# Antibody Fv variants against Immunity protein 35

The target is Immunity protein 35, or possibly one domain of it: MVTIQEARSLLEQYFVSHPPAISGELYIAPEWYEDASDFLPVWGAREFLVDGREAFARWDNRVIFIDKQTGEVHEGMRNLHVKKVNAMSQVAAPVN

Starting Fv, numbered sequentially along each chain: VH: EVQLVESGGGLVQPGGSLRLSCAASGFDILDFAMHWVRQAPGKGLEWVAYIRTDILVTYYADSVKGRFTISADTSKNTAYLQMNSLRAEDTAVYYCARGYKDMSEYSGELYEVQYWGQGTLVTVSS VL: DIQMTQSPSSLSASVGDRVTITCRASQSIGKFLAWYQQKPGKAPKLLIYSATSLQSGVPSRFSGSRSGTDFTLTISSLQPEDFATYYCQQHDRVPYTFGQGTKVEIK

In silico complex, binder last:
């Protein structure tokens, strides 16, 4: 089982290899979502996620899941996972 | 036709709880920011809470942090405001509103109309 | 937090008057300012977004302007239906604060 702290590290490595095309400074929030199978990180521009500056918000139809068993980071289309995302519970991924 | 209909207001004692609903029609709340804004009797507007259900982001005014929770059920096209530990100063008409959307087919300007519901009254009194 | 200082708190005017309401942000908010009109017992109505852009269906006598952190709503020729309370709100960053309001009354 992958811990949420390990999942955060895997996501950081993933973004090094797959730099996202966003406006602003890349930021991974301390609070995420989860279900039985996956973590759902909250990520985007720091300017939006910390300060609420909507001009920096993502509208890119992307979602990232991190598999709790394997640690696999995989992307999907947001609009194809609405039911799954609606059922997820909030979880903290503290920044060390 | 875009509509927002608030419900769930009423009279409650200090320390009590209420859950407000904002039923949306004519658009999909997954595609917009949703807000709660309140107005105490005879007073001005105060922004309360914000949600983007697509990227799972919420914000709160300092006056309500830790006591209020904004949420949404996109399958019901409805936003919610859970209000706990209510105080007399929370007495207000509560409006839900559809926020700005930065999706323009031409350069640089926001076009989205901000729609408001009719409001629901919350009274916190002994 | 960004404070929005709105002035005056109230004014009296006659039909046909030019009315000016100002809003000052405590720090830079770019163009991310909206103006609302509210009549008693009704929800607010958006008039101006992005500081200067007229919302669809709003009469052209309403206009917005910006100079740095100072924002102005102008009604060029006040009409009977314009007696209301007006609010500014910044949308640049959380908390999305409102000004305290300006009540426009019949003289």

All structures and binding outcomes here are predicted by computation, and none has been measured.

1. Heavy-chain D54E/Y59V gives a much poorer predicted binder than the starting design, which serves as the first reference. In the reference, these CDR-H2 residues hold separate sites: Asp54 rests on target Arg78, while Tyr59 lies against target Phe48, Leu49 and Gly52 and hydrogen-bonds to the backbone of the first two. The variant has no reliable pose. Valine lacks tyrosine's reach and hydroxyl, a plausible cause, although the longer glutamate may contribute.

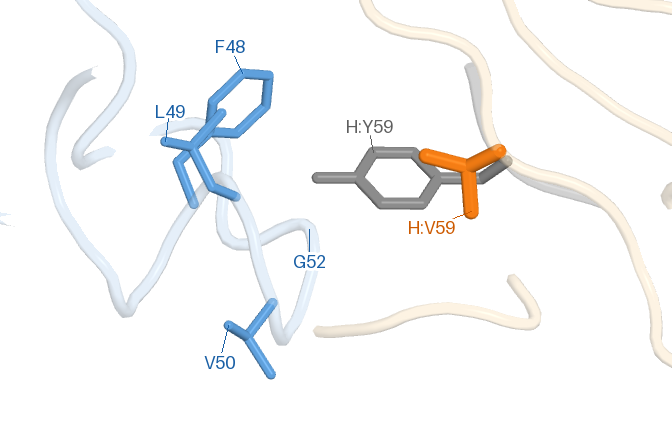
Heavy-chain Y59V, laid onto the earlier design's pose near target Phe48, Leu49 and Gly52, with the old side chain gray, the new one orange and target residues blue. These views use one predicted model apiece and draw its polar contacts as dashes; some don't hold up in repeat predictions, and the text doesn't count them.

2. Heavy-chain I55L is predicted to be very helpful and becomes the reference. Ile55, in CDR-H2, touches only target Phe48, whereas leucine keeps that contact and adds target Arg58. The two side chains are isomers, so shape is the likely explanation: leucine branches farther from the backbone and can apparently meet both residues at once.

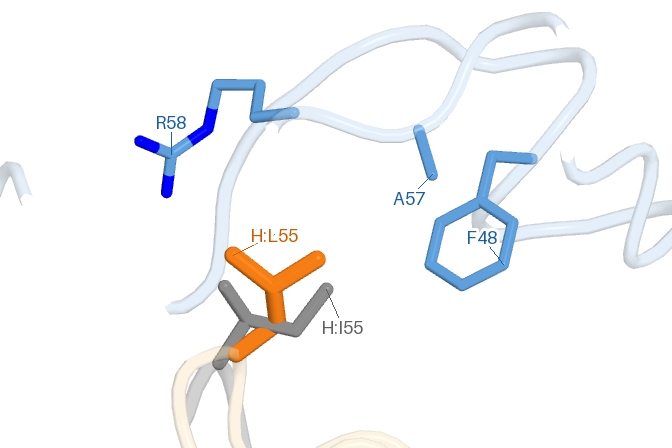
Heavy-chain I55L with target Phe48, Ala57 and Arg58.

3. Combining heavy-chain L55T with light-chain D92E/Y96Q yields a far poorer predicted binder. No dependable complex emerges. Threonine offers less nonpolar surface than Leu55 to target Phe48 and Arg58. In CDR-L3, the changes alter the salt bridge from Asp92 to target Arg53 and remove Tyr96, which hydrogen-bonds to the backbone of target Gly52. Their effects cannot be separated.

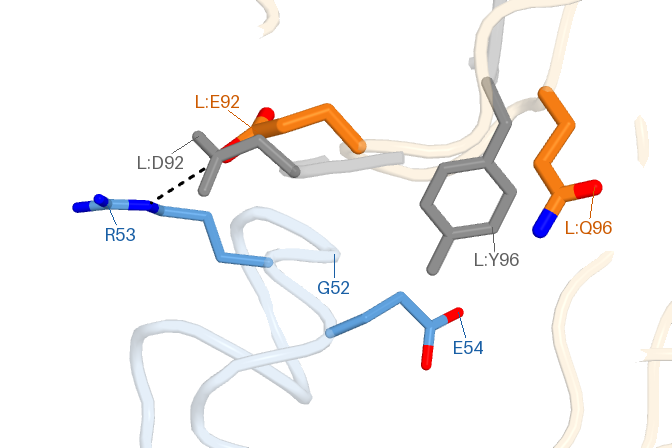
Light-chain D92E/Y96Q with target Gly52, Arg53 and Glu54.

4. Heavy-chain L30R with light-chain D92P is predicted to be very harmful. In the reference, CDR-H1 Leu30 lies against target Asn79 and light-chain Asp92 pairs with target Arg53; the variant cannot be placed with confidence. Arginine brings positive charge near target Arg78, and proline both removes the salt bridge and constrains the loop. Either could be responsible.

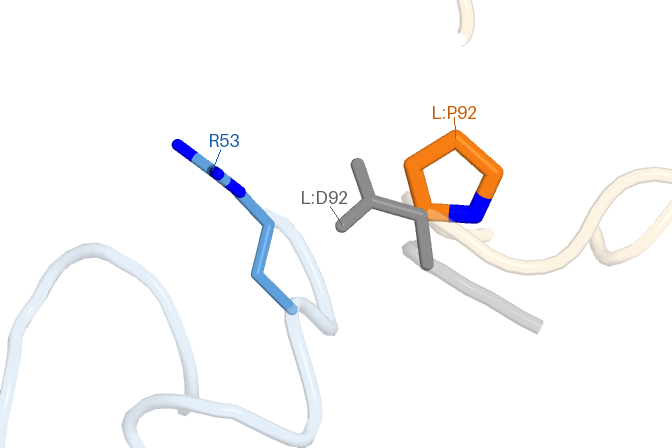
Light-chain D92P with target Arg53.

5. The heavy-chain K101M variant is a poorer predicted binder. Lys101, in CDR-H3, leans on target Trp59, a contact that methionine scarcely makes. Lysine's aliphatic stem and positive tip can both interact favorably with an aromatic ring, and the similarly long but neutral methionine seems not to settle in the same place.

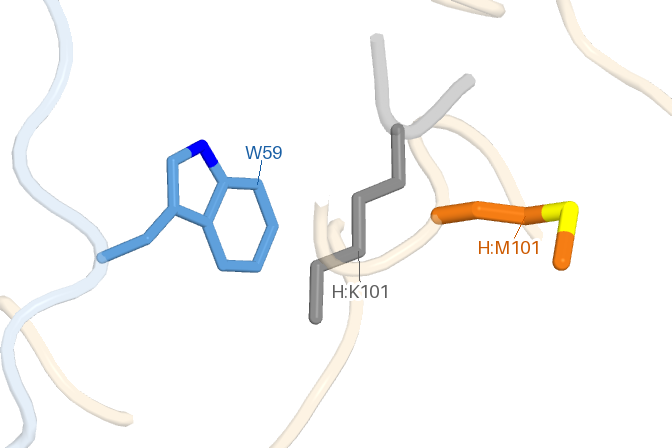
Heavy-chain K101M with target Trp59.

6. Heavy-chain Y50K/L55I/K101R is predicted to be strongly harmful. In CDR-H2, Lys50 forms a salt bridge with target Glu54, but Tyr50 already hydrogen-bonds to that residue and also covers target Phe48. Ile55 gives up target Arg58, and Arg101 loses target Trp59 without finding a steady partner. Despite some new contacts nearby, heavy-chain Leu56 leaves target Leu40 and Val85. Reversing the helpful change of variant 2 probably explains part of the loss.

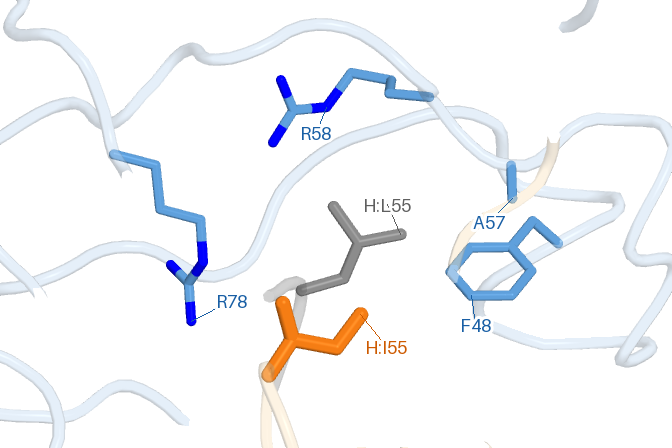
Heavy-chain L55I with target Phe48, Ala57, Arg58 and Arg78.

7. A much poorer predicted binder results from heavy-chain F32L/R52H with light-chain D92G. Heavy-chain residue 32, in CDR-H1, only grazes target Trp59 in either form. His52, in CDR-H2, preserves the arginine's contact with target Trp59 and hydrogen bond to the target Arg58 backbone, and adds target Phe48. On the light chain, Gly92 forfeits the salt bridge to target Arg53, and Val94 loses its backbone bond to target Asp51. The weakened CDR-L3 grip is a possible cause, but no change is isolated.

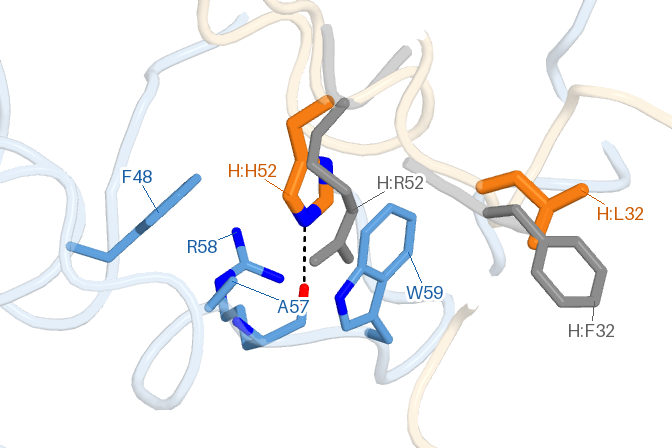
Heavy-chain F32L/R52H with target Phe48, Arg58 and Trp59.

8. On its own, heavy-chain R52L is predicted to be very harmful. Arg52 lies against target Trp59 and hydrogen-bonds to the backbone of target Arg58. Leucine could offer nonpolar contact, but its side chain cannot hydrogen-bond, and the model finds no convincing pose. This suggests that the site prefers a polar group.

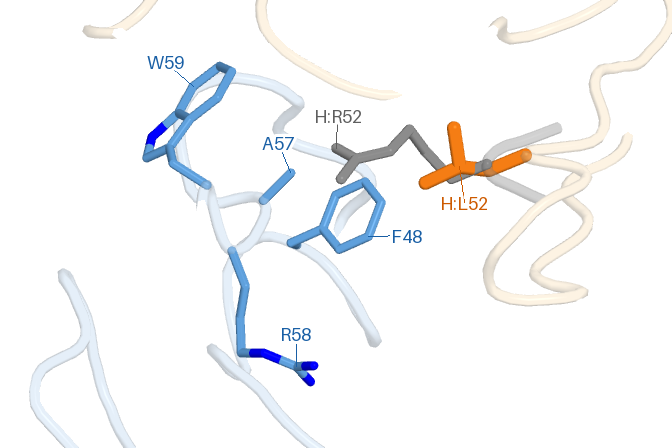
Heavy-chain R52L with target Phe48, Arg58 and Trp59.

9. The variant carrying heavy-chain L56Y and light-chain D92N is a far poorer predicted binder. Leu56, in CDR-H2, sits in a hydrophobic patch formed by target Tyr33, Leu40, Val42 and Val85. Tyrosine keeps all but Val42 and adds a hydrogen bond to the Val85 backbone. Neutral light-chain Asn92 loses the salt bridge and only brushes target Arg53, while light-chain Val94 no longer rests on target Asp51. A crowded patch or a loosened CDR-L3 could account for the result.

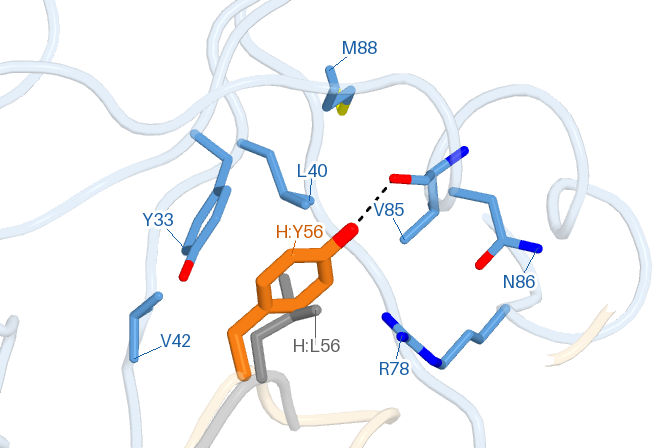
Heavy-chain L56Y with target Tyr33, Leu40, Val42 and Val85.

10. Heavy-chain R52N with light-chain V94F produces a better predicted binder, which becomes the reference. Asn52 retains the Trp59 contact and Arg58 backbone bond on the target with a shorter, neutral side chain. Heavy-chain Ala33 and Asp54 now reach Trp59 too, perhaps because there is more room. In CDR-L3, Val94 touches target Asp51 and Gly52, whereas Phe94 covers Gly52 and Glu54, and the backbone hydrogen bond moves from Asp51 to Gly52. The pair improves the prediction even though light-chain Tyr96 loses its bond to target Gly52 and heavy-chain Leu56 leaves target Leu40. Neither change can be credited alone.

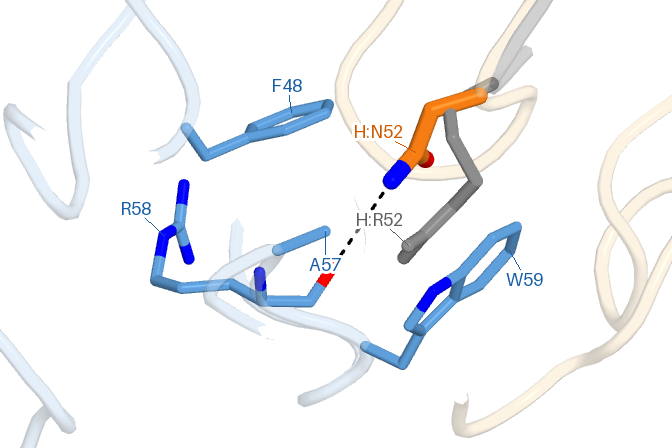
Heavy-chain R52N with target Phe48, Arg58 and Trp59.

11. Heavy-chain L30D/L56V with light-chain R93N is predicted to be severely harmful. The variant lacks a trustworthy pose. Aspartate replaces the nonpolar contact of Leu30 with target Arg78 and Asn79, and valine shortens the side chain resting on target Tyr33 and Val85. Asn93 removes a like-charge pairing in CDR-L3, but also the long arginine that lies along target Arg53. Any electrostatic relief appears insufficient to offset the other effects.

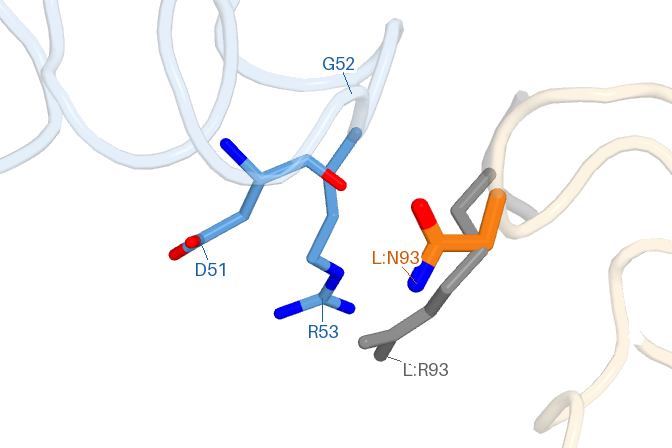
Light-chain R93N, laid onto the earlier design's pose near target Asp51, Gly52 and Arg53.

12. Heavy-chain L30Y makes a much poorer predicted binder. Tyrosine keeps leucine's contacts with target Arg78 and Asn79 and adds hydrogen bonds to target Asn61 and the Asn79 backbone. Elsewhere, however, heavy-chain Ala33 leaves target Trp59, heavy-chain Asn52 loses its bond to target Arg58, and light-chain Tyr96 no longer lies against target Glu54. The larger ring may shift the whole Fv, costing more than the local bonds return.

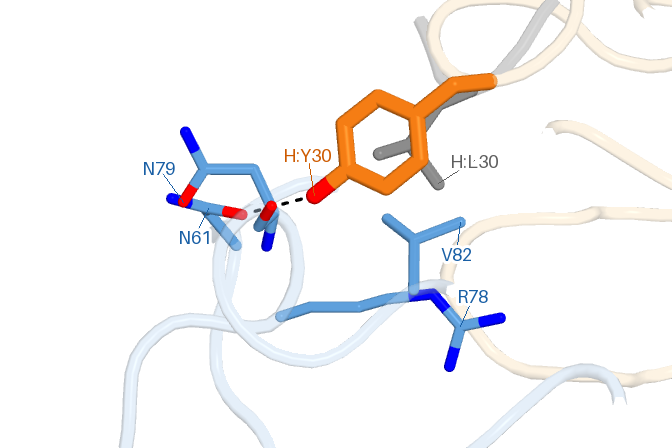
Heavy-chain L30Y with target Asn61, Arg78 and Asn79.

13. The heavy-chain pair F32Y/L56D is predicted to be very harmful. No credible pose is obtained. Phe32 is marginal to target Trp59, while Leu56 sits against target Tyr33 and Val85 and forms a backbone hydrogen bond with Tyr33. Placing a carboxylate on that hydrophobic surface is the likelier problem, though it is not tested separately.

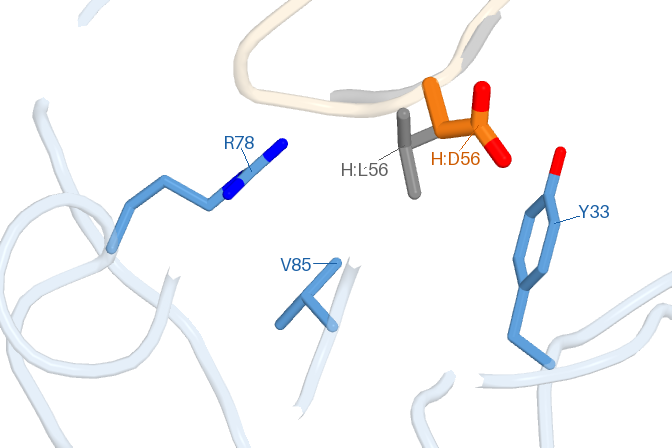
Heavy-chain L56D, laid onto the earlier design's pose near target Tyr33, Arg78 and Val85.

14. With heavy-chain D54N/L55Y/K101V, the Fv is a poorer predicted binder. Asn54 removes a negative charge close to target Asp60 but loses the aspartate's hydrogen bonds to the target backbone at Asp60 and Asn61. Tyr55 takes over those bonds and adds others to target Arg58 and Asp60, yet abandons target Phe48. Val101 does not hold target Trp59, and heavy-chain Asn52 loses its bond to target Arg58. The new polar contacts seem not to compensate for reduced contact with the two aromatic rings.

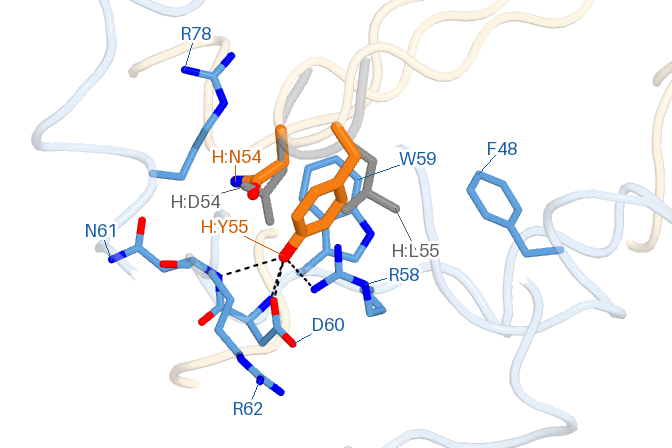
Heavy-chain D54N/L55Y with target Phe48, Arg58, Trp59, Asp60 and Asn61.

15. Light-chain F32Y is predicted to be harmless, with no clear gain, and the reference is retained. Either ring at this CDR-L1 position rests on target Ala55. The added hydroxyl finds no target partner, consistent with the essentially unchanged outcome.

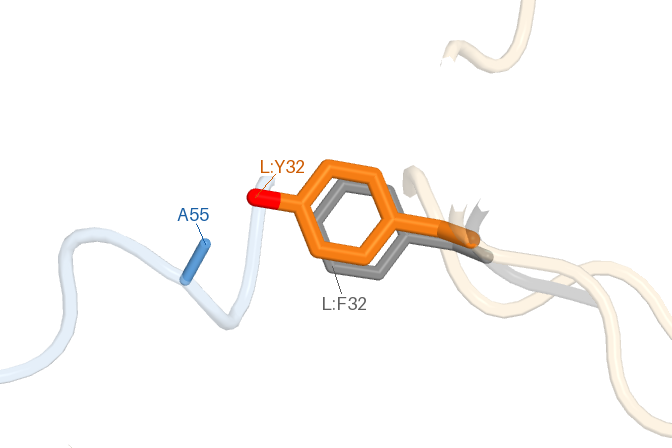
Light-chain F32Y with target Ala55.

16. Heavy-chain A33M is predicted to be harmful. Like alanine, methionine at this CDR-H1 position touches target Trp59, but heavy-chain Asn52 loses both that ring and its bond to target Arg58. Heavy-chain Leu30 also leaves target Arg78, although heavy-chain Leu55 and Leu56 gain target Ala57 and Leu40, respectively. The longer side chain probably displaces its neighbors around the tryptophan.

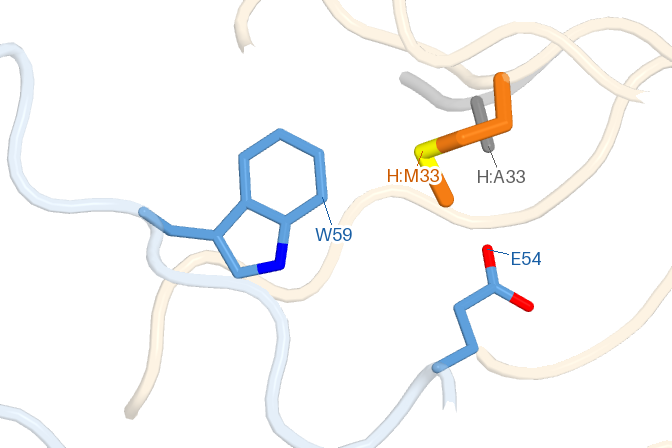
Heavy-chain A33M with target Glu54 and Trp59.

17. Heavy-chain D54L/Y100R with light-chain D92Y is a better predicted binder and is carried forward as the reference. Leu54 gives up the aspartate's bonds to the target Asp60 and Asn61 backbone, but removes the like-charge pairing with Asp60. It nestles against target Trp59, Asn61 and Arg78 and keeps its backbone bond to Arg78. In CDR-H3, Tyr100 only skims target Glu54, and Arg100 has no consistent partner. Light-chain Tyr92 trades the salt bridge for close contact and a backbone hydrogen bond with target Arg53, so that bridge is dispensable in this combination. Better surface fit at positions 54 and 92 is a plausible explanation, though individual contributions are unresolved.

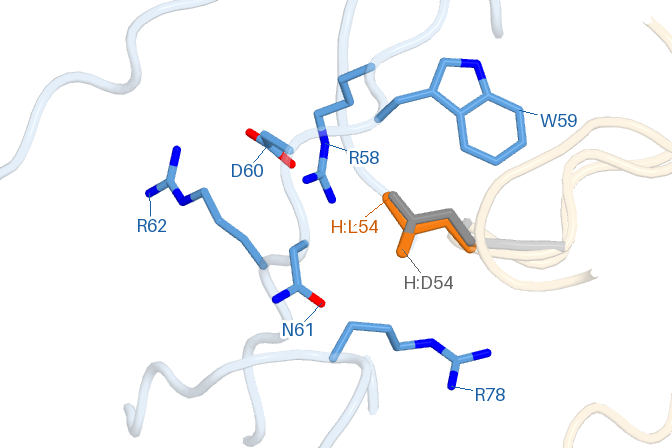
Heavy-chain D54L with target Trp59, Asp60, Asn61 and Arg78.

18. Heavy-chain L30Q gives a far poorer predicted binder. Leucine sits against target Arg78 and Asn79, whereas glutamine makes only glancing contact with target Trp59, Arg78 and Val82. Heavy-chain framework residues Asp73 and Ser75 also lose their hydrogen bonds to target Asn86. Together with variant 12, this suggests that a medium-sized nonpolar side chain here helps seat the neighboring surface.

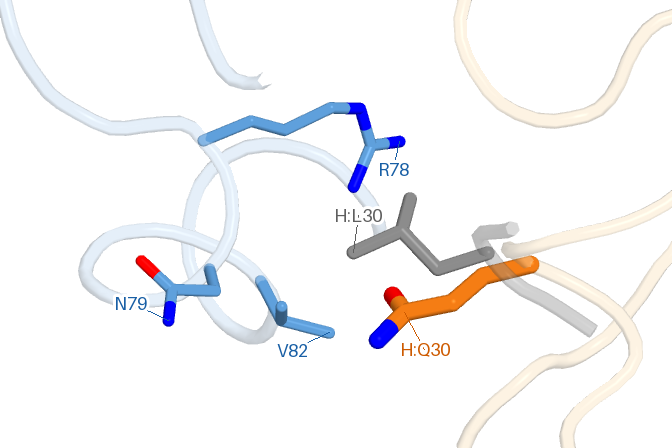
Heavy-chain L30Q with target Arg78, Asn79 and Val82.

The best design overall is variant 17, which carries heavy-chain R52N/D54L/I55L/Y100R and light-chain D92Y/V94F. It has a confidently modelled interface and is a much better predicted binder than the starting Fv.

Final sequence: VH: EVQLVESGGGLVQPGGSLRLSCAASGFDILDFAMHWVRQAPGKGLEWVAYINTLLLVTYYADSVKGRFTISADTSKNTAYLQMNSLRAEDTAVYYCARGRKDMSEYSGELYEVQYWGQGTLVTVSS VL: DIQMTQSPSSLSASVGDRVTITCRASQSIGKFLAWYQQKPGKAPKLLIYSATSLQSGVPSRFSGSRSGTDFTLTISSLQPEDFATYYCQQHYRFPYTFGQGTKVEIK

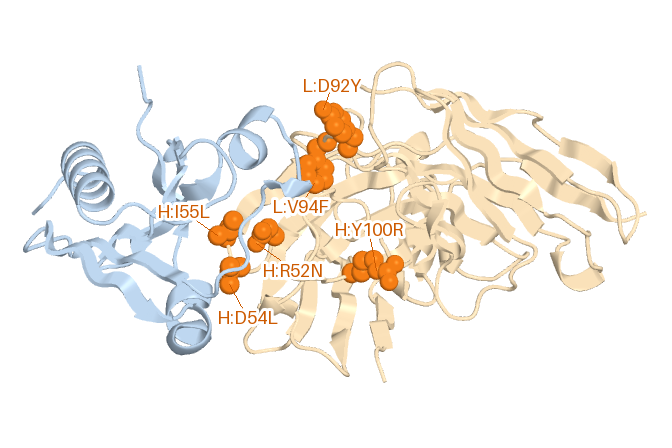
The final complex, with the target pale blue, the binder pale orange and side chains that differ from the start as orange spheres.

For this target, the predictions favor an interface centered on CDR-H2 and built around target Phe48 and Trp59. The clearest single gain is heavy-chain Leu55, which spans target Phe48 and Arg58. Heavy-chain Tyr50, Val57 and Tyr59 complete the cover of Phe48, with the tyrosines also hydrogen-bonding to target Glu54 and the target backbone. Around Trp59, the favored heavy-chain arrangement is a small residue at 33, a polar one at 52 and leucine at 54, with lysine preferred to methionine at 101. Asn52 touches both aromatic rings in the final model, although its bond to target Arg58 is no longer seen.

Toward the edges, the predictions favor heavy-chain leucines at 30, against target Arg78 and Asn79, and at 56, against target Tyr33, with heavy-chain framework residues 73 to 75 hydrogen-bonding to target Asn86. The best design covers target Gly52, Arg53 and Glu54 with light-chain aromatics at 92, 94 and 96. Support for heavy-chain 54 and 56 and these light-chain positions comes only from combined changes.

The predictions argue against bulky or polar replacements for heavy-chain Leu30, a long side chain at heavy-chain 33, leucine at heavy-chain 52 and isoleucine at heavy-chain 55. They also disfavor adding hydrogen bonds or salt bridges at the expense of close contact with target Phe48 and Trp59.